# Side-chain preferences of a nanobody against a gamma-glutamylcyclotransferase family protein

The target, a gamma-glutamylcyclotransferase family protein from Fodinicurvata, is represented by this sequence: MTFLYFAYGSNMLTARLQARCPSAQPVGRAEARGWSVDFVKPALDGSSKAGLVQQHQTSMQGVLFRLDKADLPALDRAEAVGKGYDRDDSFEVWSFVEGRVQSVVTYLPLQILDGLQPYDWYHRLCREGARQHGLPSHALEWLENVSITVDPMPDRPARLQALEALRRSGLET

The starting binder is a 115-residue nanobody (VHH): QVQLVESGGALVQPGGSLRLSCAASGFTVRDYAMRWYRQAPGKEREWVAGMNSEGDIISYEDSVKGRFTISRDDARNTVYLQMNSLKPEDTAVYYCNVYLGRSYWGQGTQVTVSS

Here is the predicted structure of the unmutated complex.
Amino acid sequence: MTFLYFAYGSNMLTARLQARCPSAQPVGRAEARGWSVDFVKPALDGSSKAGLVQQHQTSMQGVLFRLDKADLPALDRAEAVGKGYDRDDSFEVWSFVEGRVQSVVTYLPLQILDGLQPYDWYHRLCREGARQHGLPSHALEWLENVSITVDPMPDRPARLQALEALRRSGLET
Amino acid sequence: QVQLVESGGALVQPGGSLRLSCAASGFTVRDYAMRWYRQAPGKEREWVAGMNSEGDIISYEDSVKGRFTISRDDARNTVYLQMNSLKPEDTAVYYCNVYLGRSYWGQGTQVTVSS
Repeated sequence: MTFLYFAYGSNMLTARLQARCPSAQPVGRAEARGWSVDFVKPALDGSSKAGLVQQHQTSMQGVLFRLDKADLPALDRAEAVGKGYDRDDSFEVWSFVEGRVQSVVTYLPLQILDGLQPYDWYHRLCREGARQHGLPSHALEWLENVSITVDPMPDRPARLQALEALRRSGLET
Repeated sequence: QVQLVESGGALVQPGGSLRLSCAASGFTVRDYAMRWYRQAPGKEREWVAGMNSEGDIISYEDSVKGRFTISRDDARNTVYLQMNSLKPEDTAVYYCNVYLGRSYWGQGTQVTVSS
């Protein structure tokens, strides 16, 4: 059995998601109406990660993936459920491939905090994932204008995993 | 203009209860996620509880689960935090929060749990 997952951060990059959830296959772009994405989810390393926030009268796009249900525990671990995000099993998105609203899995921040910046490697995963799946030009421009910070720990395991995902996507590291 | 006004903070004995209110104006609370935070003396502001706009996803910080309940009254445009079985560790200024492109905070309401 499979489920649909709406990615809007670093998991939009297919190789990133497949490293943790091997069954993941991209389906296409989707739109969350009444939502925006900002780098407002605080991480323990002092940086911020992407978070969906409700924003009346706006929308944002991300990527739908199909996963085997056997990968759901791995997806929950990759999203750090209980440590920064909650899983929503009935999140509504407009699927461009299907031309209808679909109820999908996504992850929402438990808490938010303004004023933090994403690390350079995390932001690059988001940007390259968005580019890989052809998100609209205004989303790409928004990502290009996000303020970032260089990770002060170049040997951080999460950074090394991100560089590997970029390399597997054919991108220079 | 977005405004949040917290009220209901008081001095209570351990084991007591309080209900905090957050009156909102300049936006409709049912359209947005609403969150409570608290800040104890000498500590960083910490997240306590949150509710999405549909009201079907509610989460709590581990130390308050089973004791605190977030709720709202859409007709009054008000969010509540019911706090039961209060402990001295719950002593803090409590803030409600909405994110509309940036965070908006109220002035806070002081809760003191002391014998």

The site on the target combines strand residues, including Trp35, Asp38, Val40, Val53, Gln54, Asp86, Asp88 and Leu108, with loop residues at Gln55–His56 and Leu110–Asp114. Initially, the binder's CDR1 lies against Gln54 and His56, CDR2 reaches Asp86 and Asp88, and CDR3 spans Asp38, Gln55 and Asp114. Its framework residues Tyr37 and Trp47 hydrogen-bond to the target backbone at Ile112 and Leu110, respectively.

All structures and binding outcomes here come from computation, not experiment. Numbering is sequential along each chain and follows no antibody scheme. Edits always refer to the binder, and each variant is built on and compared with the best design so far.

## 1. Y32H/S53P/G101F

Y32H/S53P/G101F ranks far lower than the starting design and yields no reliable binding pose. Originally, binder Tyr32 rests against target Gln54 and His56, while Ser53 and the Gly101 backbone hydrogen-bond to target Gln54 and Gln55, respectively. Proline removes a hydroxyl and phenylalanine may crowd a close backbone approach, but neither effect is isolated.

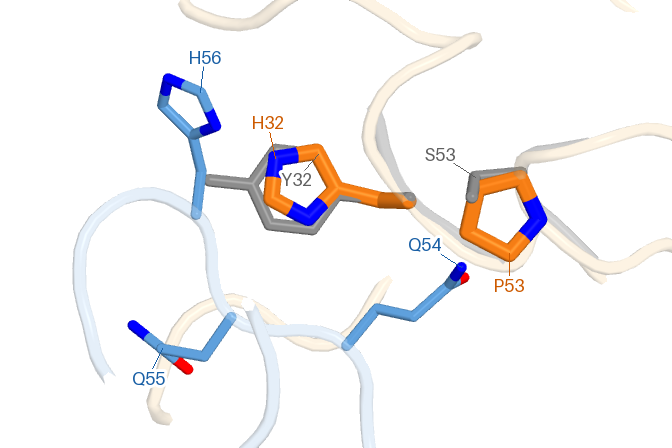
Y32H and S53P, overlaid on the earlier pose near target Gln54, Gln55 and His56, with old side chains gray, new ones orange and target residues blue. In every panel, a dashed line is a polar contact in that particular model; only those that persist from model to model count as bonds in the text.

## 2. A33I/S53Y/L100V

A33I/S53Y/L100V is expected to enhance affinity greatly and becomes the best design so far. In CDR1, Ile33 keeps alanine's backbone hydrogen bond to target Gln54 and adds packing against Trp35, Leu108 and Leu110. In CDR2, Tyr53 trades serine's bond to target Gln54 for one to Asp88 and lies against Trp35. Binder position 100 remains peripheral.

Covering this hydrophobic patch plausibly outweighs the loss of some CDR3 contacts, although the three edits share the credit.

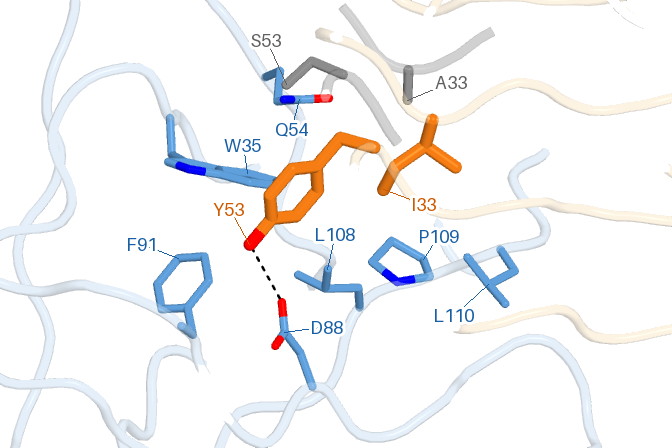
A33I and S53Y among target Trp35, Gln54, Asp88, Leu108 and Leu110.

## 3. Y99F

With Y99F alone, the design ranks far lower and cannot be placed confidently on the target. Tyr99, in CDR3, packs against target Val53 and Ile112 and hydrogen-bonds to Asp38. Phenylalanine retains the ring and lacks only the hydroxyl, which suggests that the bond to the carboxylate is an important anchor.

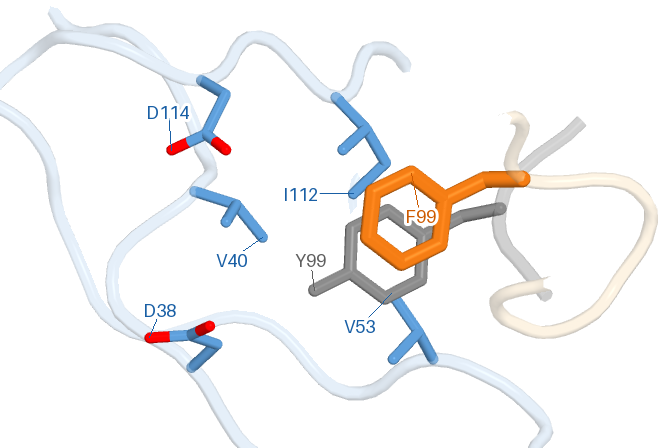
Y99F beside target Asp38, Val40, Val53 and Ile112.

## 4. Y32H/N52I/Y53L

The Y32H/N52I/Y53L variant ranks lower. Binder His32 keeps a hydrogen bond to target His56 but no longer packs against it. Leu53 still meets target Trp35 but cannot bond to Asp88. Ile52 reaches target Leu108, which asparagine only grazed, while binder Ile33 loses both Leu108 and Leu110. The added hydrophobic contact apparently fails to offset these losses.

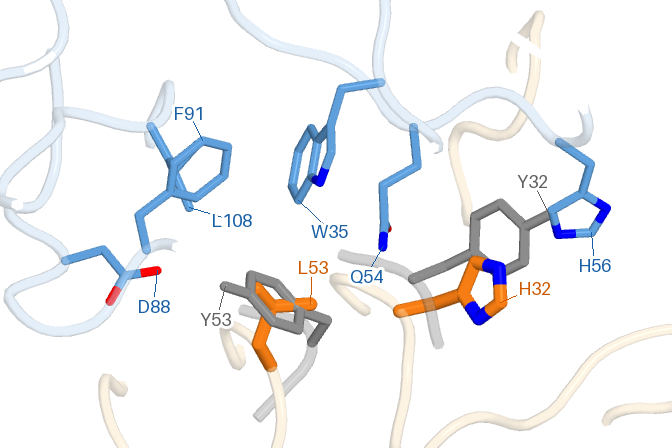
Y53L and Y32H with target Trp35, Gln54, His56 and Asp88.

## 5. R30S

R30S is expected to reduce affinity sharply. Neither arginine nor serine at this CDR1 position makes a persistent contact with the target, so the contacts do not explain the result. An effect on loop shape or overall charge is conceivable.

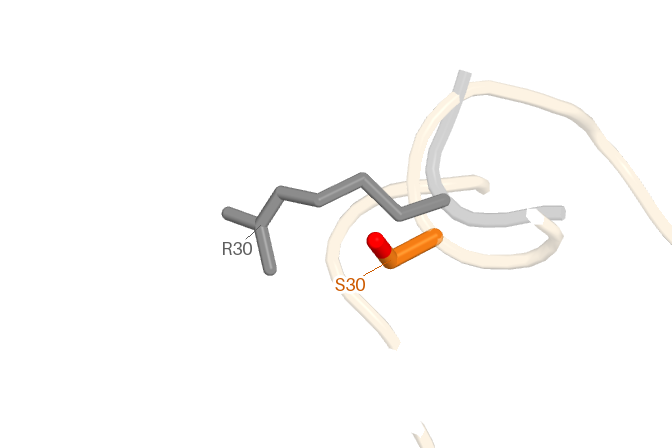
R30S, with no target residue near enough to be drawn.

## 6. Y32W/Y53L/S103T

Y32W/Y53L/S103T ranks far lower, with no dependable pose. The edits replace the binder tyrosines that hydrogen-bond to target His56 and Asp88, together with a CDR3 serine that only brushes target Ile112 and Asp114. Leucine again removes the hydroxyl at position 53, and tryptophan may be too bulky at 32, but their contributions cannot be separated.

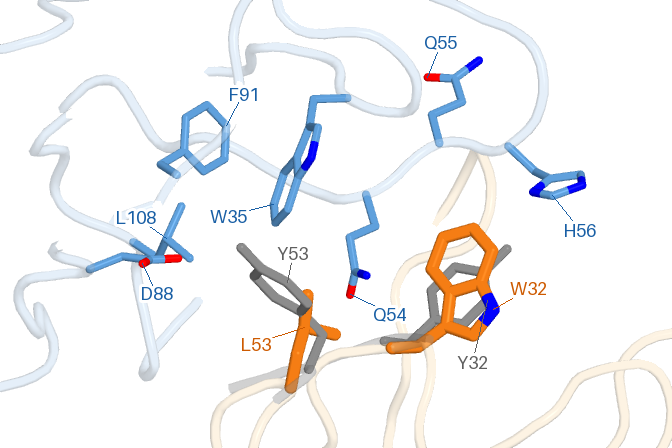
Y53L and Y32W near target Trp35, Gln54, His56 and Asp88.

## 7. S59N

The single edit S59N ranks far lower and leaves the binding mode uncertain. Ser59, in CDR2, sits against target Leu110. The larger amide of asparagine may fit poorly beside that nonpolar side chain, although no trustworthy structure is available to show this.

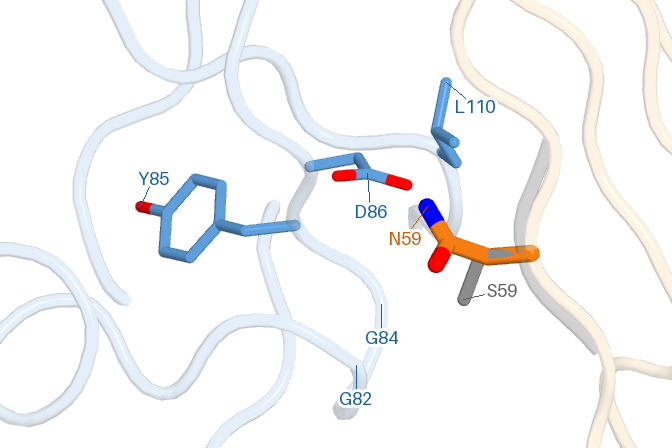
S59N, overlaid on the earlier pose near target Gly84, Asp86 and Leu110.

## 8. E54G

E54G ranks higher and is carried forward. Glu54, in CDR2, places a negative charge close to target Asp88, whereas glycine makes no lasting contact. The likely benefit is relief of repulsion between the carboxylates, with backbone flexibility a possible contributor. Removing an unfavorable side chain can thus help without creating a new contact.

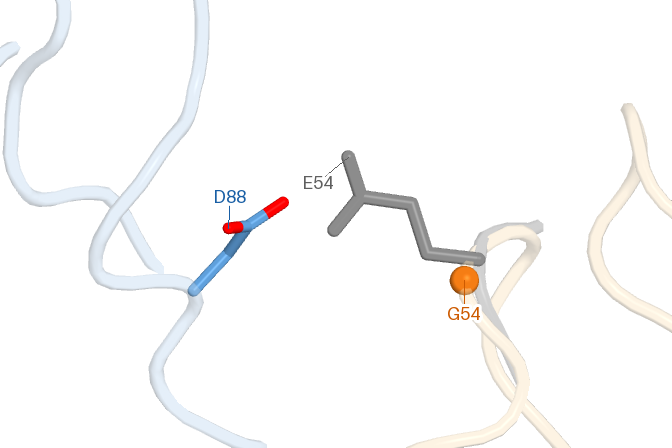
E54G next to target Asp88.

## 9. Y53F/S59D/Y99M

For Y53F/S59D/Y99M, the design ranks far lower and no convincing pose emerges. The edits remove three binder hydroxyls, each at a residue that hydrogen-bonds to the target: Tyr53 to Asp88, Ser59 now to the Gly84 backbone, and Tyr99 to Asp38. Asp59 also brings negative charge toward an acidic surface. The earlier Y99F result suggests that the change at 99 could suffice alone.

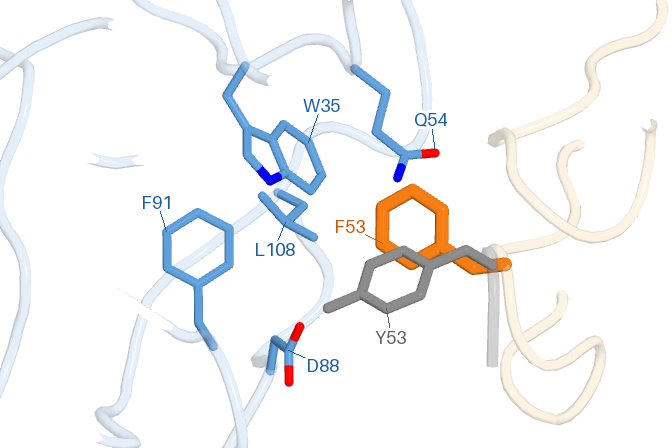
Y53F with target Trp35, Asp88, Phe91 and Leu108.

## 10. G50K/G101P

G50K/G101P is expected to reduce affinity greatly, and its placement on the target is unresolved. Binder Gly50 lies at the edge of target Leu110, and Gly101 forms a main-chain hydrogen bond with target Gln54. Proline lacks an amide hydrogen and restricts the backbone, so it may disrupt this pairing. Lysine adds considerable bulk in CDR2 and could also contribute.

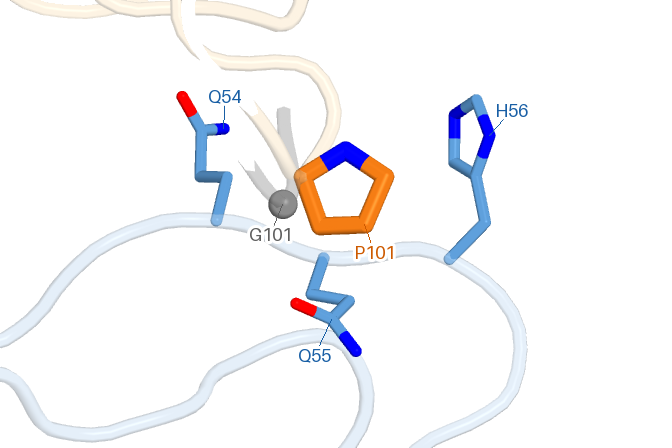
G101P, overlaid on the earlier pose beside target Gln54, Gln55 and His56.

## 11. Y53F/I57L

Y53F/I57L ranks lower. Binder Phe53 packs against target Trp35 and Leu108 but gives up the hydrogen bond to Asp88. Leu57 retains isoleucine's contact with target Asp86 and loses Asp88, while binder Ile33 parts from Trp35. Both edits withdraw from Asp88, suggesting that hydrophobic packing alone serves this region less well.

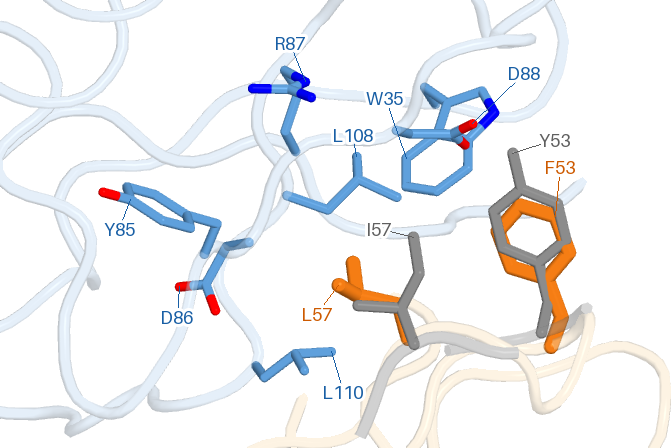
Y53F and I57L facing target Trp35, Asp86, Asp88 and Leu108.

## 12. V100N/S103F

V100N/S103F is expected to enhance affinity and becomes the best design so far. In CDR3, Asn100 replaces valine's packing on target His56 with a hydrogen bond to its backbone. Phe103 covers target Val40, Ile112, Leu113 and Asp114, where serine made only glancing contact, and binder Tyr37 gains Leu113.

The ring suits this largely nonpolar surface, though either edit could drive the gain. A few contacts lapse, including the hydrogen bond between binder Tyr32 and target His56.

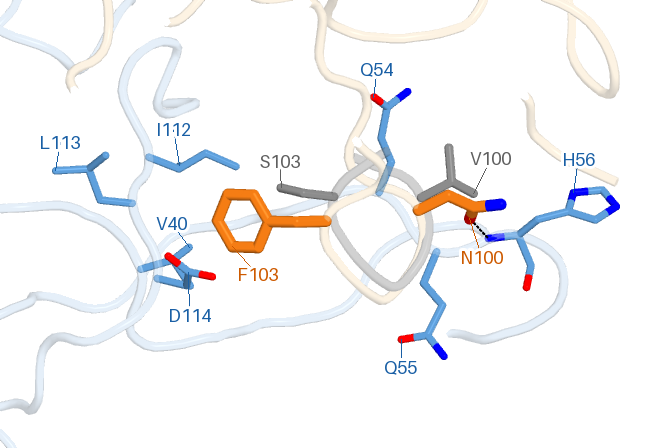
S103F and V100N with target Val40, His56, Ile112, Leu113 and Asp114.

## 13. D31W/I33F/F103W

D31W/I33F/F103W ranks far lower. Binder positions 31 and 33 keep their backbone bonds to target Gln54, but Trp31 adds no packing and Phe33 exchanges Leu110 for Leu108. Trp103 loses target Val40, and binder Arg35 and Tyr37 lose packing on Leu110 and Leu113, respectively. Together, the larger side chains seem to loosen the fit along this target loop.

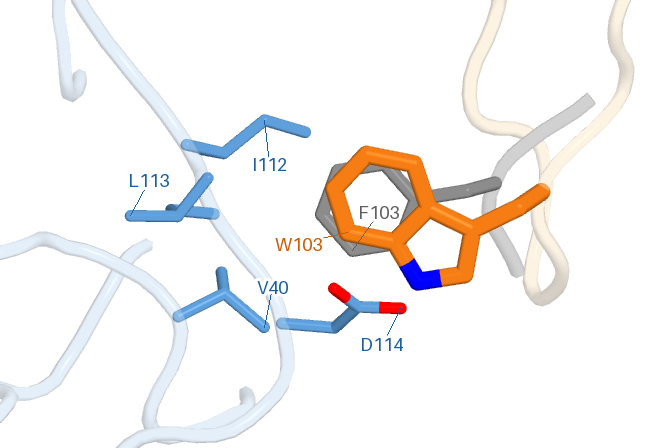
F103W beside target Val40, Ile112, Leu113 and Asp114.

## 14. D31S/G101A

A large reduction in affinity is expected from D31S/G101A. Both binder positions retain their backbone bonds to target Gln54, Ala101 adds contact with Gln55, and binder Ile33 regains Trp35. These contacts do not account for the decline. Position 101 may need glycine's conformational freedom, or the charge of Asp31 may matter.

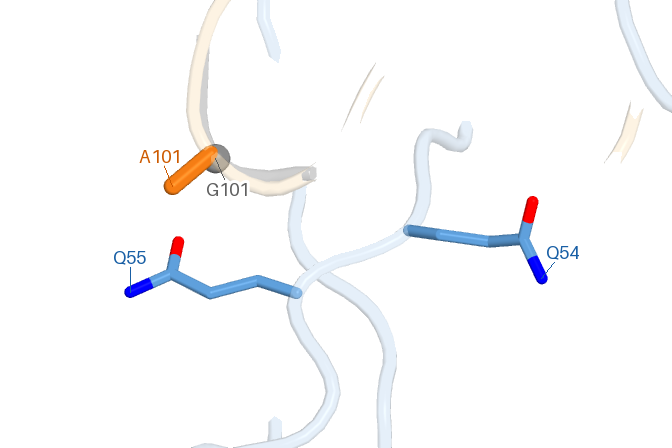
G101A alongside target Gln54 and Gln55.

## 15. R35L/F103W

R35L/F103W ranks far lower. Binder Arg35 hydrogen-bonds to the target backbone at Pro109 and Leu110 and packs on Leu110 and Ile112; leucine preserves only the Ile112 contact. Trp103 keeps phenylalanine's partners and adds a hydrogen bond to target Asp114.

The pose shifts, however, and despite some new contacts, binder Asp31 and Ile33 lose their backbone bonds to target Gln54. Arginine may help hold the binder in register, although tryptophan could also promote the movement.

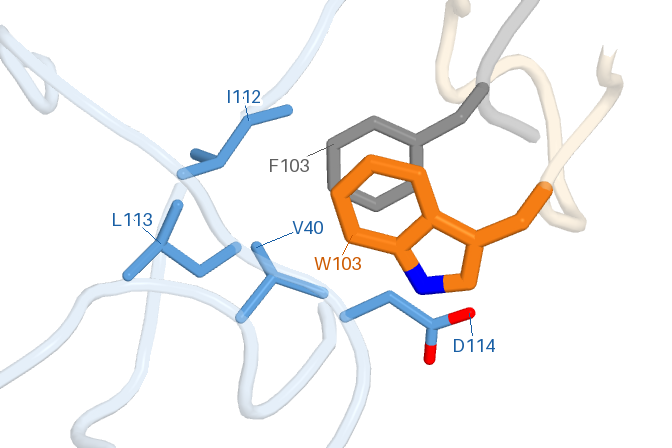
F103W with target Val40, Ile112, Leu113 and Asp114.

## 16. Y32F/Y53R

Y32F/Y53R ranks about level with the best design so far and is not carried forward. Binder Phe32 keeps target Gln54 and adds packing on His56. Arg53 stays against target Trp35, loses Leu108, and replaces the hydrogen bond to Asp88 with a salt bridge; binder Ile33 loses Leu110. Arginine appears to reproduce tyrosine's dual role of packing and polar bonding, though the two edits could offset each other.

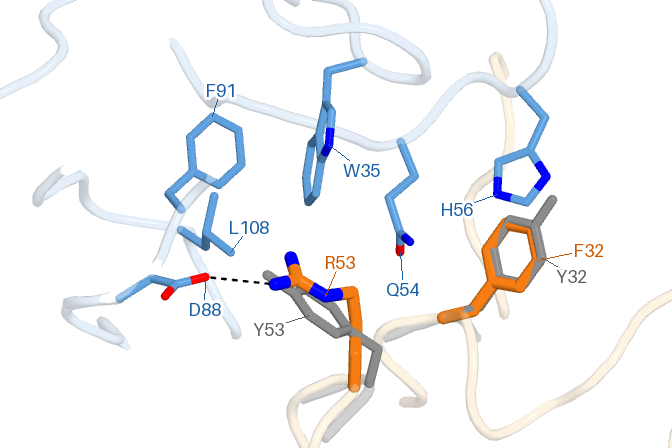
Y53R and Y32F near target Trp35, Gln54, His56 and Asp88.

## 17. G50K/Y99W/N100T

G50K/Y99W/N100T ranks far lower. Binder Lys50 gains a salt bridge to target Asp86 and packs on Pro109 and Leu110, but binder Ile33 and Ser59 lose Leu110. Trp99 retains target Val53 and Ile112 while bonding to the Gln54 backbone instead of Asp38. Thr100 forfeits the bond to the target His56 backbone. As with the other replacements of Tyr99, losing the Asp38 interaction is a plausible cause.

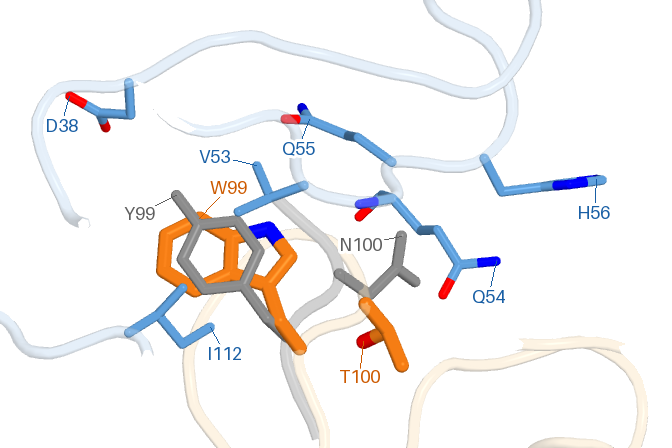
Y99W and N100T among target Asp38, Val53, Gln54, His56 and Ile112.

## The resulting design and the preferences of the site

The best design overall is variant 12, which differs from the start by A33I/S53Y/E54G/L100N/S103F. It ranks far higher than the starting nanobody and has a confidently predicted interface.

Its sequence is: QVQLVESGGALVQPGGSLRLSCAASGFTVRDYIMRWYRQAPGKEREWVAGMNYGGDIISYEDSVKGRFTISRDDARNTVYLQMNSLKPEDTAVYYCNVYNGRFYWGQGTQVTVSS

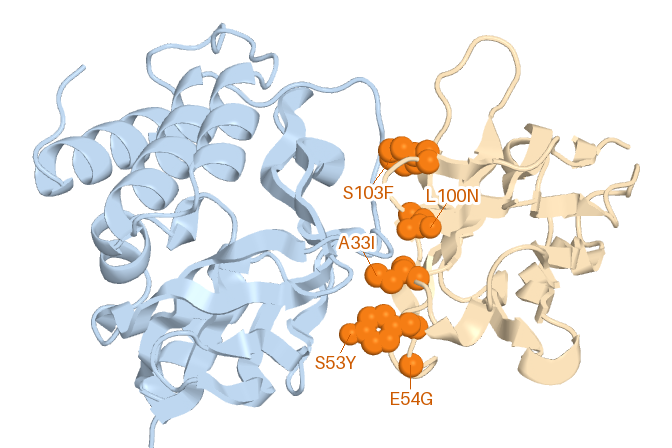
The whole final complex, with the target pale blue, the binder pale orange and side chains that differ from the start as orange spheres.

The predictions favor a binder that pairs hydrophobic packing with well-placed hydrogen bonds. Tyrosine at binder position 99 has the most direct support, apparently because it reaches target Asp38 while covering Val53 and Ile112. Position 53 seems to need a side chain that both lies on target Trp35 and bonds to Asp88, such as tyrosine or perhaps arginine. Binder Ile33 against target Leu110, Phe103 against Val40, Ile112 and Leu113, and Asn100 against the His56 backbone are also favored, though each arrives with other edits.

The modelled interface further rests on backbone bonds from binder positions 31, 33 and 101 to target Gln54, and on binder Arg35, Tyr37 and Trp47 bonding to the target backbone between Pro109 and Ile112. The predictions favor keeping these, along with a small serine at 59 and, for reasons unexplained, Arg30. They argue against glutamate at 54 near target Asp88 and against purely nonpolar side chains at 53 or 99. More tentatively, since these edits never appear alone, they disfavor lysine at 50, tryptophan at 103 and replacement of Gly101.